# Mutating a minibinder against a Rhodobacterales glycolipid-binding protein

The target is a glycolipid-binding protein from Rhodobacterales, or possibly one domain of it. The site spans strands and loops, mixing aromatic and aliphatic side chains with charges of both signs.

Target sequence: MVSKGVKEIMWRRIDVIGLETCALGPSDDGYKMAGAALFADTEKPLRLEYEVHCNDTWECTKAMVKKWRGINATTLCLERTIDGQWSADGQTIRNVDGLVDIDLGFTPATNTNAIKRLGLNVGDQQEFTAVWLDERTWAFKPLRQRYERLSNNKYRYVSVESGYEAQLEVDDFGLVRTYPDLWQAVI

The 93-residue starting binder meets this site through its third and fourth helices and its C-terminal tail.

Starting sequence: GDTTGLTFSQQFQRLMDGEGDDADQRALPADLVRKLRNKFADYEEPDPDDDSEEATGERELYAEFQRLEAEARTLSDEAFEAWHLRAIRLYRH

Backbone model:
């Protein structure tokens, strides 16, 4: 039957051919999301599988991304130590010490952990920096972001340095239903 | 208005030259191109011998910006929607 506490969603890409599934549920030490995406990346197929791990307060602790191009696969592993440093595949990432959010740029899935951690009331906003996986360079970088809760199910997301903004529609839990021009939930 | 009879490209070029009304329906692509120009203003081409995934990605981002900018000059009404989605994806990046 339906797994207790697990939420599932699928997205289609709007800009290219693409489809994604994601499941989010409780884990022993907090929450875990796991997903898979297939889409056209510069007219070439790209297959991704990912996991993101969070503690009980929705602070991210670990991510794994498996990426297939043709017959080749690579795995990116991101971990936070108890000291608050981040490493990717054993190498320390600079300029991200103390950050508690992971943003996988290729999916709207990681908007949810930020929304849950922030716990905004309607009319509130908060700025923070995430550990961002740049989906073009496949490098982890800091990315300054701001979320504003516009209504019960709508948030304004801003990438602070560039000024890009989007009004995200979410379900009651915080899973993204509509990311304008880029993703649409399809069940 | 006084843009009656102009093609999309002609109206776009006038806005980039500072001649058009900012409320014009062609203002959105011009605004996006200006935002993308600002985003890539400090672009430094990676070492041509650097074949890493990071360097390849940086080159591909800049090349897409160049294509979008060039296509905007001759953008037809028919091509607009596809161009806009590509530009939004790049701007969000």

All structures and binding outcomes here come from computation, not experiment. Each mutant is built on the running best, initially the starting design.

## Mutant 1: Glu53Phe and Tyr91Phe

Binder Glu53, in helix 3, forms a salt bridge with target Lys67 and rests against Trp138. Binder Tyr91, in helix 4, hydrogen-bonds to the target backbone at Ser162, Gly163 and Tyr164.

Following these mutations, the binder is predicted to bind far more weakly. Phe53 only grazes the target, while Phe91 keeps its packing without the hydrogen bonds. Either lost polar interaction could be responsible.

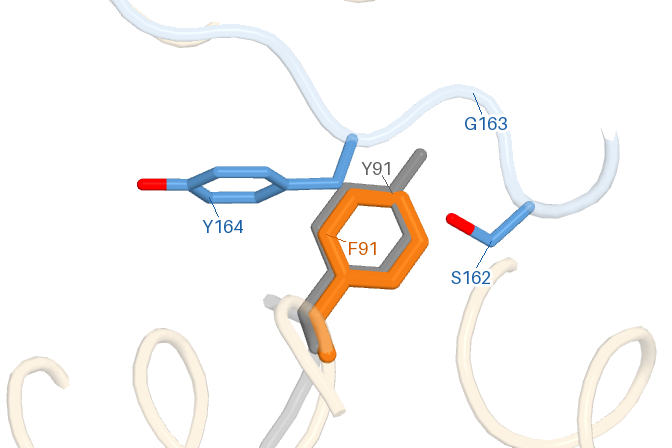
Tyr91Phe beside target Ser162, Gly163 and Tyr164, with the old side chain gray, the new one orange and target residues blue. Each close-up shows one of several predicted models, with close polar atoms joined by dashes; the text goes by what most predictions agree on, which may be fewer bonds.

## Mutant 2: Leu61Asp and His84Leu

Binder Leu61, in helix 3, lies against target Arg136, and binder His84, in helix 4, brushes target Asp181.

Our model suggests that this pair hinders recognition of the target. Asp61 gains a salt bridge with Arg136, but Leu84 makes no lasting contact, and packing against target Ile14, Tyr179 and Leu182 thins. These losses may outweigh the new bridge.

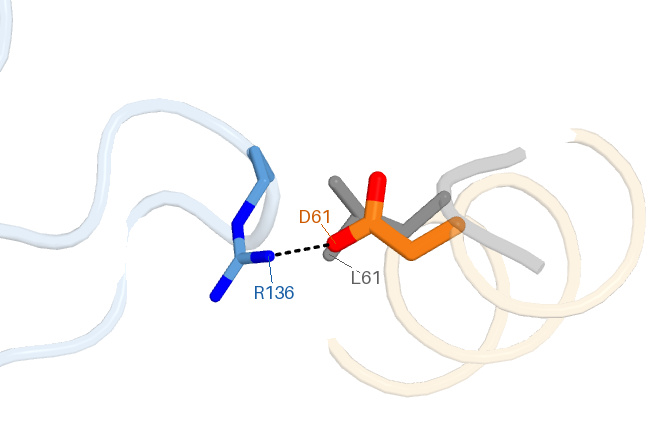
Leu61Asp beside target Arg136.

## Mutant 3: Glu54Gln and Arg92Ile

Binder Glu54, in helix 3, touches target Thr137. The tail's Arg92 nestles among target Tyr164, Tyr179, Leu182 and Trp183, pairs with Glu135, and hydrogen-bonds to Tyr179 and the Gly105 backbone.

Against the running best, this mutant's computed binding is judged far worse. Gln54 adds contact with target Ala139, but Ile92 loses Trp183 and all of arginine's polar interactions, which seems the likelier cause.

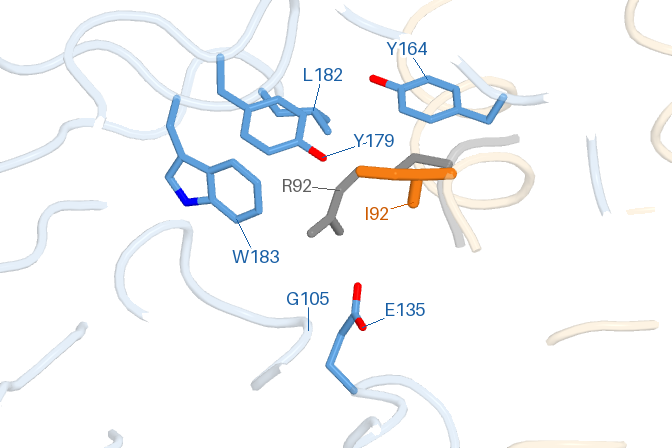
Arg92Ile among target Gly105, Glu135, Tyr164, Tyr179, Leu182 and Trp183.

## Mutant 4: Glu54Arg and Leu61Glu

In binder helix 3, Glu54 leans on target Thr137 and Leu61 on target Arg136.

This mutant's modelled binding is stronger than that of the running best, and both mutations carry forward. Arg54 additionally reaches target Ala139, though it nears the like-charged Lys141. Glu61 stays against Arg136, and binder His93 gains contact with target Leu143. An acid may suit Arg136 better than leucine does, but this pair cannot separate the contributions.

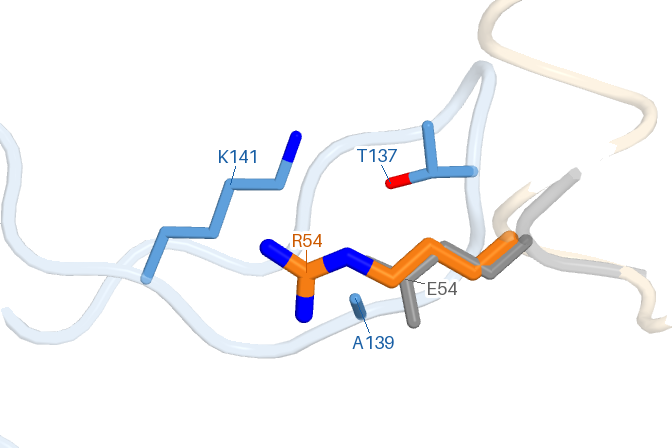
Glu54Arg beside target Thr137, Ala139 and Lys141.

## Mutant 5: Arg89Glu and Leu90Tyr

Binder Arg89, in helix 4, forms salt bridges with target Asp15 and Glu135, touches Leu182 and sits near Arg13. Its neighbor Leu90 contacts target Arg136.

As a variant of the running best, this is expected to be a far weaker binder. The model finds no reliable placement for it, so new contacts are unknown. Reversing a charge held by target acids plausibly causes repulsion, although the bulkier Tyr90 may contribute.

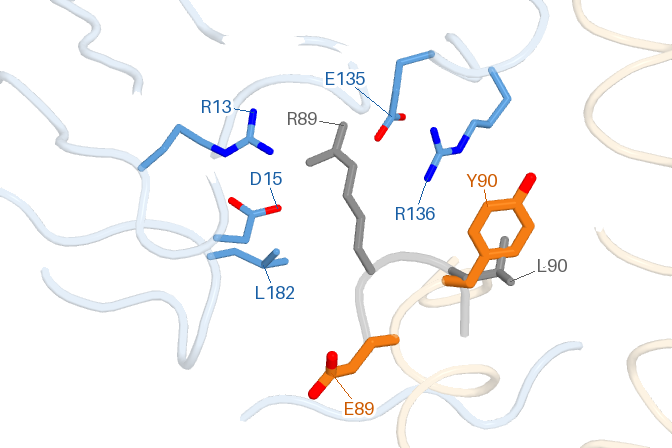
Arg89Glu and Leu90Tyr with target Arg13, Asp15, Glu135, Arg136 and Leu182.

## Mutant 6: Arg89Asn and Arg92Glu

Both binder arginines pair with target Glu135, and Arg89 also pairs with target Asp15.

Relative to the running best, these mutations make a much poorer predicted binder. Its position on the target is uncertain. Replacing positive side chains with a neutral and a negative one probably spoils the match to this acidic patch.

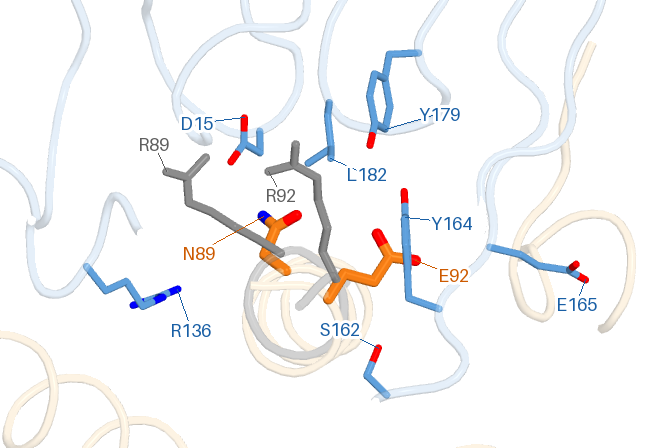
Arg92Glu and Arg89Asn, overlaid on the earlier design's pose, near target Asp15, Arg136, Tyr164, Tyr179 and Leu182.

## Mutant 7: Arg54Glu and Ala63Glu

Binder Arg54 contacts target Thr137 and Ala139. Ala63, also in binder helix 3, has no persistent partner.

Following these mutations, the binder is predicted to bind about as strongly as before, and the running best stands. Glu54 keeps the same packing, and Glu63 stays clear of the target. This suggests that Arg54 contributes little to the gain in mutant 4.

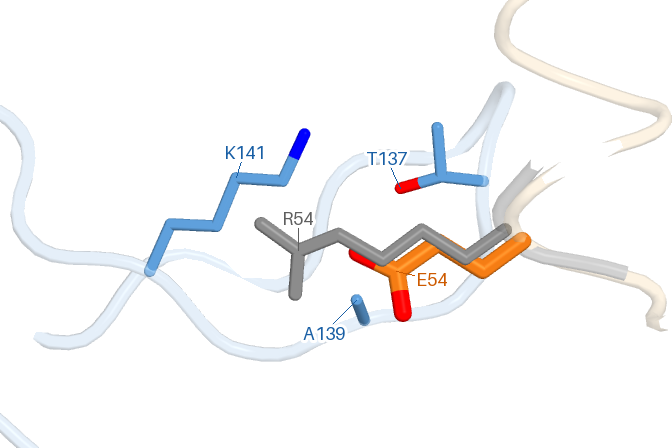
Arg54Glu beside target Thr137, Ala139 and Lys141.

## Mutant 8: Glu61Arg and Arg92Gln

Binder Glu61 lies against target Arg136, while binder Arg92 links the target's aromatic cluster with Glu135 and Gly105.

Our model suggests that this pair severely hinders recognition, and it yields no dependable complex. Arg61 may repel Arg136, and the shorter, neutral Gln92 cannot form a salt bridge. Either could explain the drop.

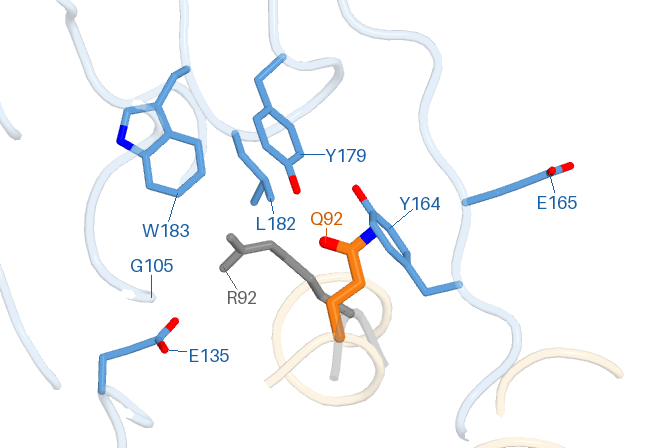
Arg92Gln, overlaid on the earlier design's pose, near target Gly105, Glu135, Tyr164, Tyr179 and Trp183.

## Mutant 9: Arg89Glu and Arg92Val

Binder Arg89 and Arg92 both touch target Leu182 and between them engage target Asp15 and Glu135.

Compared with the running best, this mutant's computed binding is far worse. No trustworthy arrangement emerges. Glu89 would face like charges, and valine is probably too short to replace arginine's contacts.

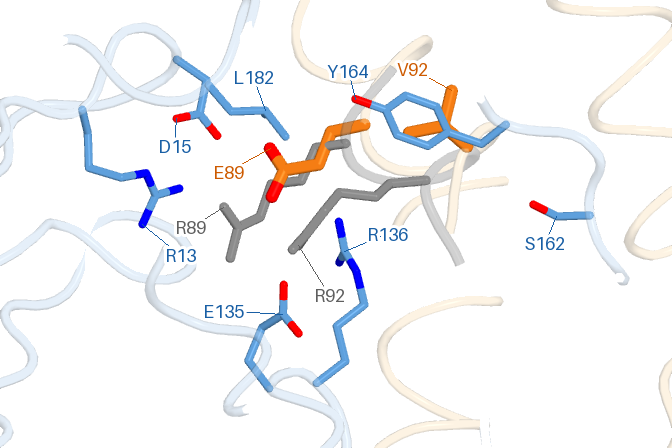
Arg92Val and Arg89Glu, overlaid on the earlier design's pose, near target Arg13, Asp15, Glu135, Tyr164 and Leu182.

## Mutant 10: Glu53Leu and Ile88Asn

Binder Glu53 pairs with target Lys67 and rests on Trp138. Ile88, in binder helix 4, skims target Tyr164 and Asp181.

The binding modelled here is weaker than that of the running best. Both new side chains make only glancing contact, and binder Tyr91 loses a hydrogen bond from its backbone to target Ser162. As in mutant 1, the missing Lys67 salt bridge is a plausible cause.

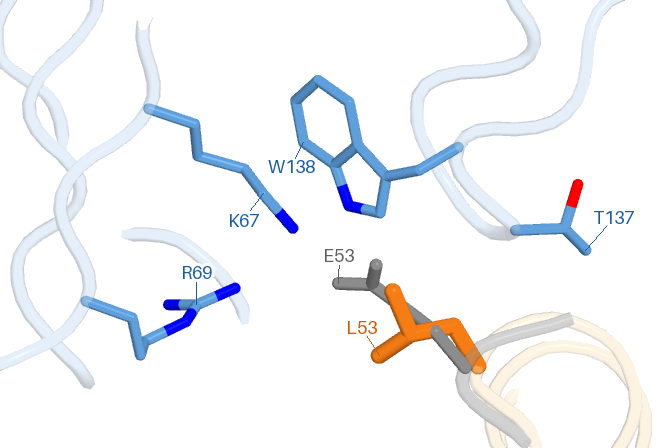
Glu53Leu beside target Lys67, Arg69, Thr137 and Trp138.

## Mutant 11: Leu85Gly and Ile88Met

In binder helix 4, Leu85 covers target Ile14, Asp15 and Asp181, while Ile88 hardly reaches the target.

This variant of the running best is expected to be a weaker binder. Met88 settles against target Tyr164 and Asp181, but Gly85 gives up leucine's packing. That loss, perhaps with glycine loosening the helix, likely outweighs the added contacts.

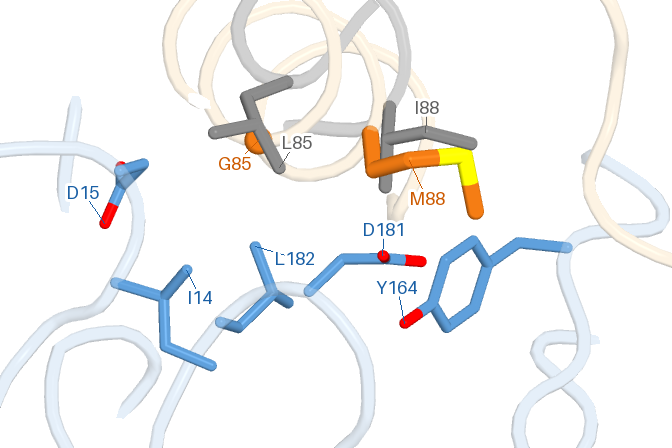
Leu85Gly and Ile88Met with target Ile14, Asp15, Tyr164, Asp181 and Leu182.

## Mutant 12: His84Tyr and Arg92His

Binder His84 only brushes target Asp181. Binder Arg92 occupies the aromatic cluster and bonds to target Gly105, Glu135 and Tyr179.

Relative to the running best, these mutations make a better predicted binder, and both are kept. Tyr84 lies against Asp181 and hydrogen-bonds to it. His92 gives up arginine's polar links, but contacts target Tyr164, Tyr179, Leu182 and Trp183 and bonds through its backbone to Arg136. Tyrosine's longer reach may supply the gain while histidine's ring preserves the packing, though neither is tested alone.

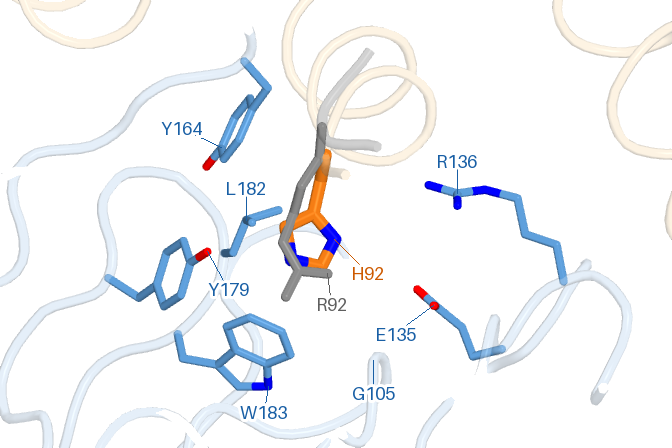
Arg92His among target Gly105, Glu135, Arg136, Tyr164, Tyr179, Leu182 and Trp183.

## Mutant 13: Tyr84Ser and Tyr91Phe

Binder Tyr84 hydrogen-bonds to target Asp181, and binder Tyr91 to the target backbone from Ser162 to Tyr164.

Following these mutations, the binder is predicted to bind more weakly. Ser84 loses steady contact, and Phe91 again packs without hydrogen bonding. A hydroxyl held out on a ring may matter at either position or both.

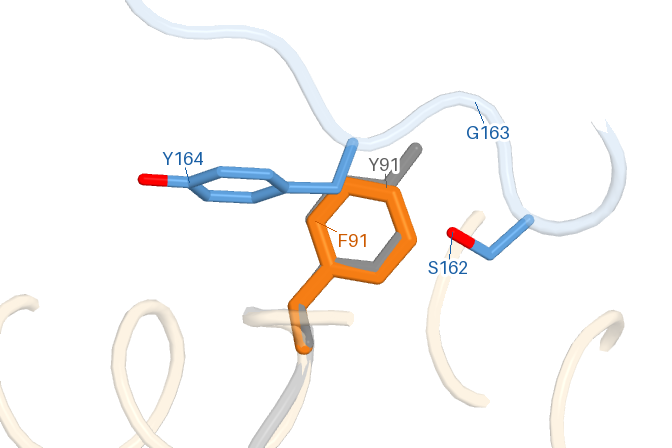
Tyr91Phe beside target Ser162, Gly163 and Tyr164.

## Mutant 14: Arg54Glu and Glu61Ala

Binder Arg54 touches target Thr137 and Ala139. Binder Glu61 now forms a salt bridge with target Arg136, close to the like-charged Asp134.

Our model suggests that this pair leaves recognition about unchanged, and neither mutation is kept. Glu54 retains the packing, while Ala61 scarcely meets Arg136. The salt bridge appears dispensable, perhaps because repulsion from Asp134 offsets it.

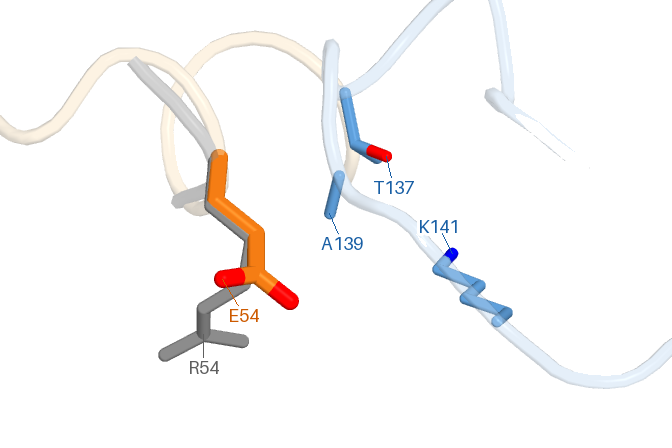
Arg54Glu with target Thr137, Ala139 and Lys141.

## Mutant 15: Leu85Met and Arg89Leu

Binder Leu85 contacts target Ile14, Asp15 and Asp181. Binder Arg89 pairs with Asp15, bonds through its backbone to target Arg136, and lies along Arg13, Leu182 and Trp183.

Set against the running best, this mutant's computed binding is judged far worse, and the binder cannot be placed reliably. Hydrophobic bulk at position 89 seems no substitute for arginine's charge, although Met85 may share the blame.

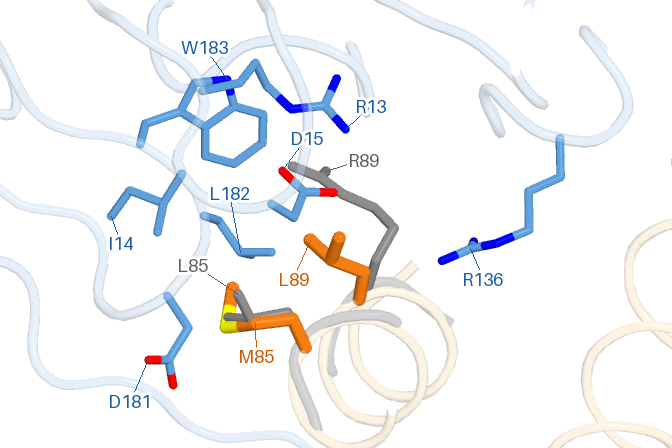
Arg89Leu and Leu85Met, overlaid on the earlier design's pose, near target Ile14, Asp15, Asp181, Leu182 and Trp183.

## Mutant 16: Asp17Asn and Pro29Ile

Binder Asp17, in helix 1, and Pro29, in helix 2, make no sustained contact with the target.

This mutant's modelled binding is stronger than that of the running best, so both mutations carry forward. Neither new residue engages the target. Binder Arg89 gains a hydrogen bond to the backbone of target Leu182, and binder Ile88 shifts from Leu182 to Tyr164. Direct contacts do not explain the gain, which may come from a subtle change in the binder's fold.

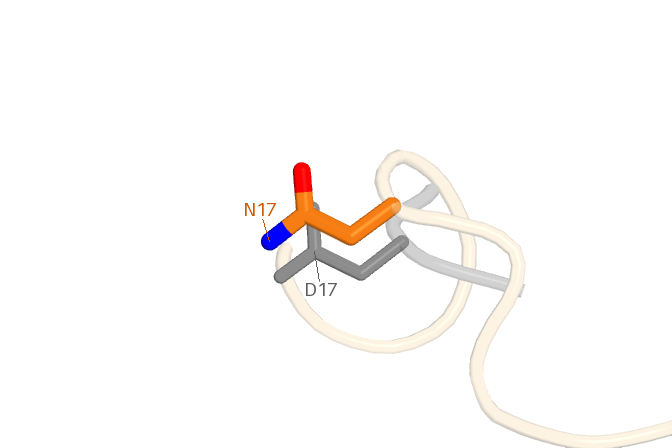
Asp17Asn, with no target residue close enough to draw.

## Mutant 17: Gln13Arg and Gly57Leu

Binder Gln13, in helix 1, grazes target Asp181. Binder Gly57, in helix 3, lightly touches target Arg136 and Thr137.

As a variant of the running best, this is expected to be a far weaker binder. It has no well-defined placement. Leucine may crowd the target loop where glycine leaves room, but an effect of the new arginine cannot be excluded.

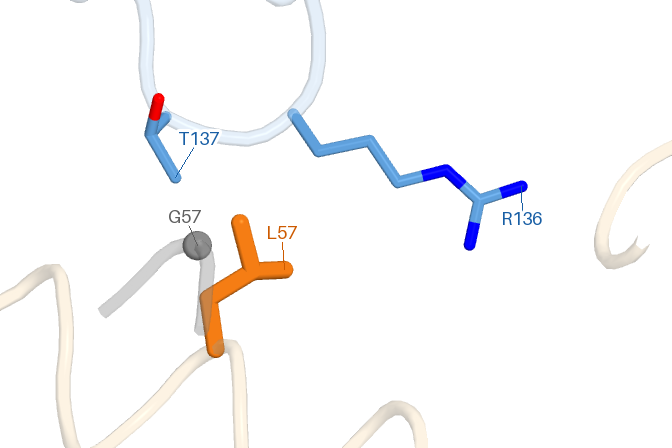
Gly57Leu beside target Arg136 and Thr137.

## The final design

The overall best is mutant 16, which carries Asp17Asn, Pro29Ile, Glu54Arg, Leu61Glu, His84Tyr and Arg92His. It is predicted to bind far better than the starting design, and its interface is modelled with confidence.

Final sequence: GDTTGLTFSQQFQRLMNGEGDDADQRALIADLVRKLRNKFADYEEPDPDDDSERATGEREEYAEFQRLEAEARTLSDEAFEAWYLRAIRLYHH

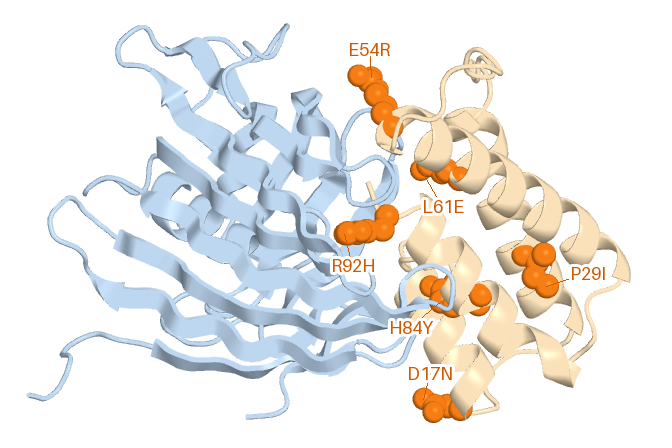
The final complex, with the target pale blue, the binder pale orange and side chains that differ from the start as orange spheres.

## What this target wants from a binder

The predictions favor an interface carried by binder helix 4 and the tail, although paired mutations make each assignment an inference. The clearest preference is for arginine at position 89, reaching target Asp15. Tyrosine is favored at 84, bonding to target Asp181, and at 91, bonding to the target backbone from Ser162 to Tyr164. Position 92 suits histidine or arginine, whose flat, polar groups fit among target Tyr164, Tyr179, Leu182 and Trp183.

Around this core, the predictions favor leucine at binder position 85 for packing, glutamate at 53 opposite target Lys67, and probably a small residue at 57. Position 54 accepts either charge, and 61 accepts glutamate or alanine. Asn17 and Ile29 together appear to help from outside the interface.

The predictions argue against replacing binder Arg89, putting isoleucine, valine, glutamine or glutamate at 92, or removing the hydroxyl at 91. They also disfavor hydrophobic residues at 53, leucine or serine at 84, glycine at 85 and, more tentatively, bulk at 57.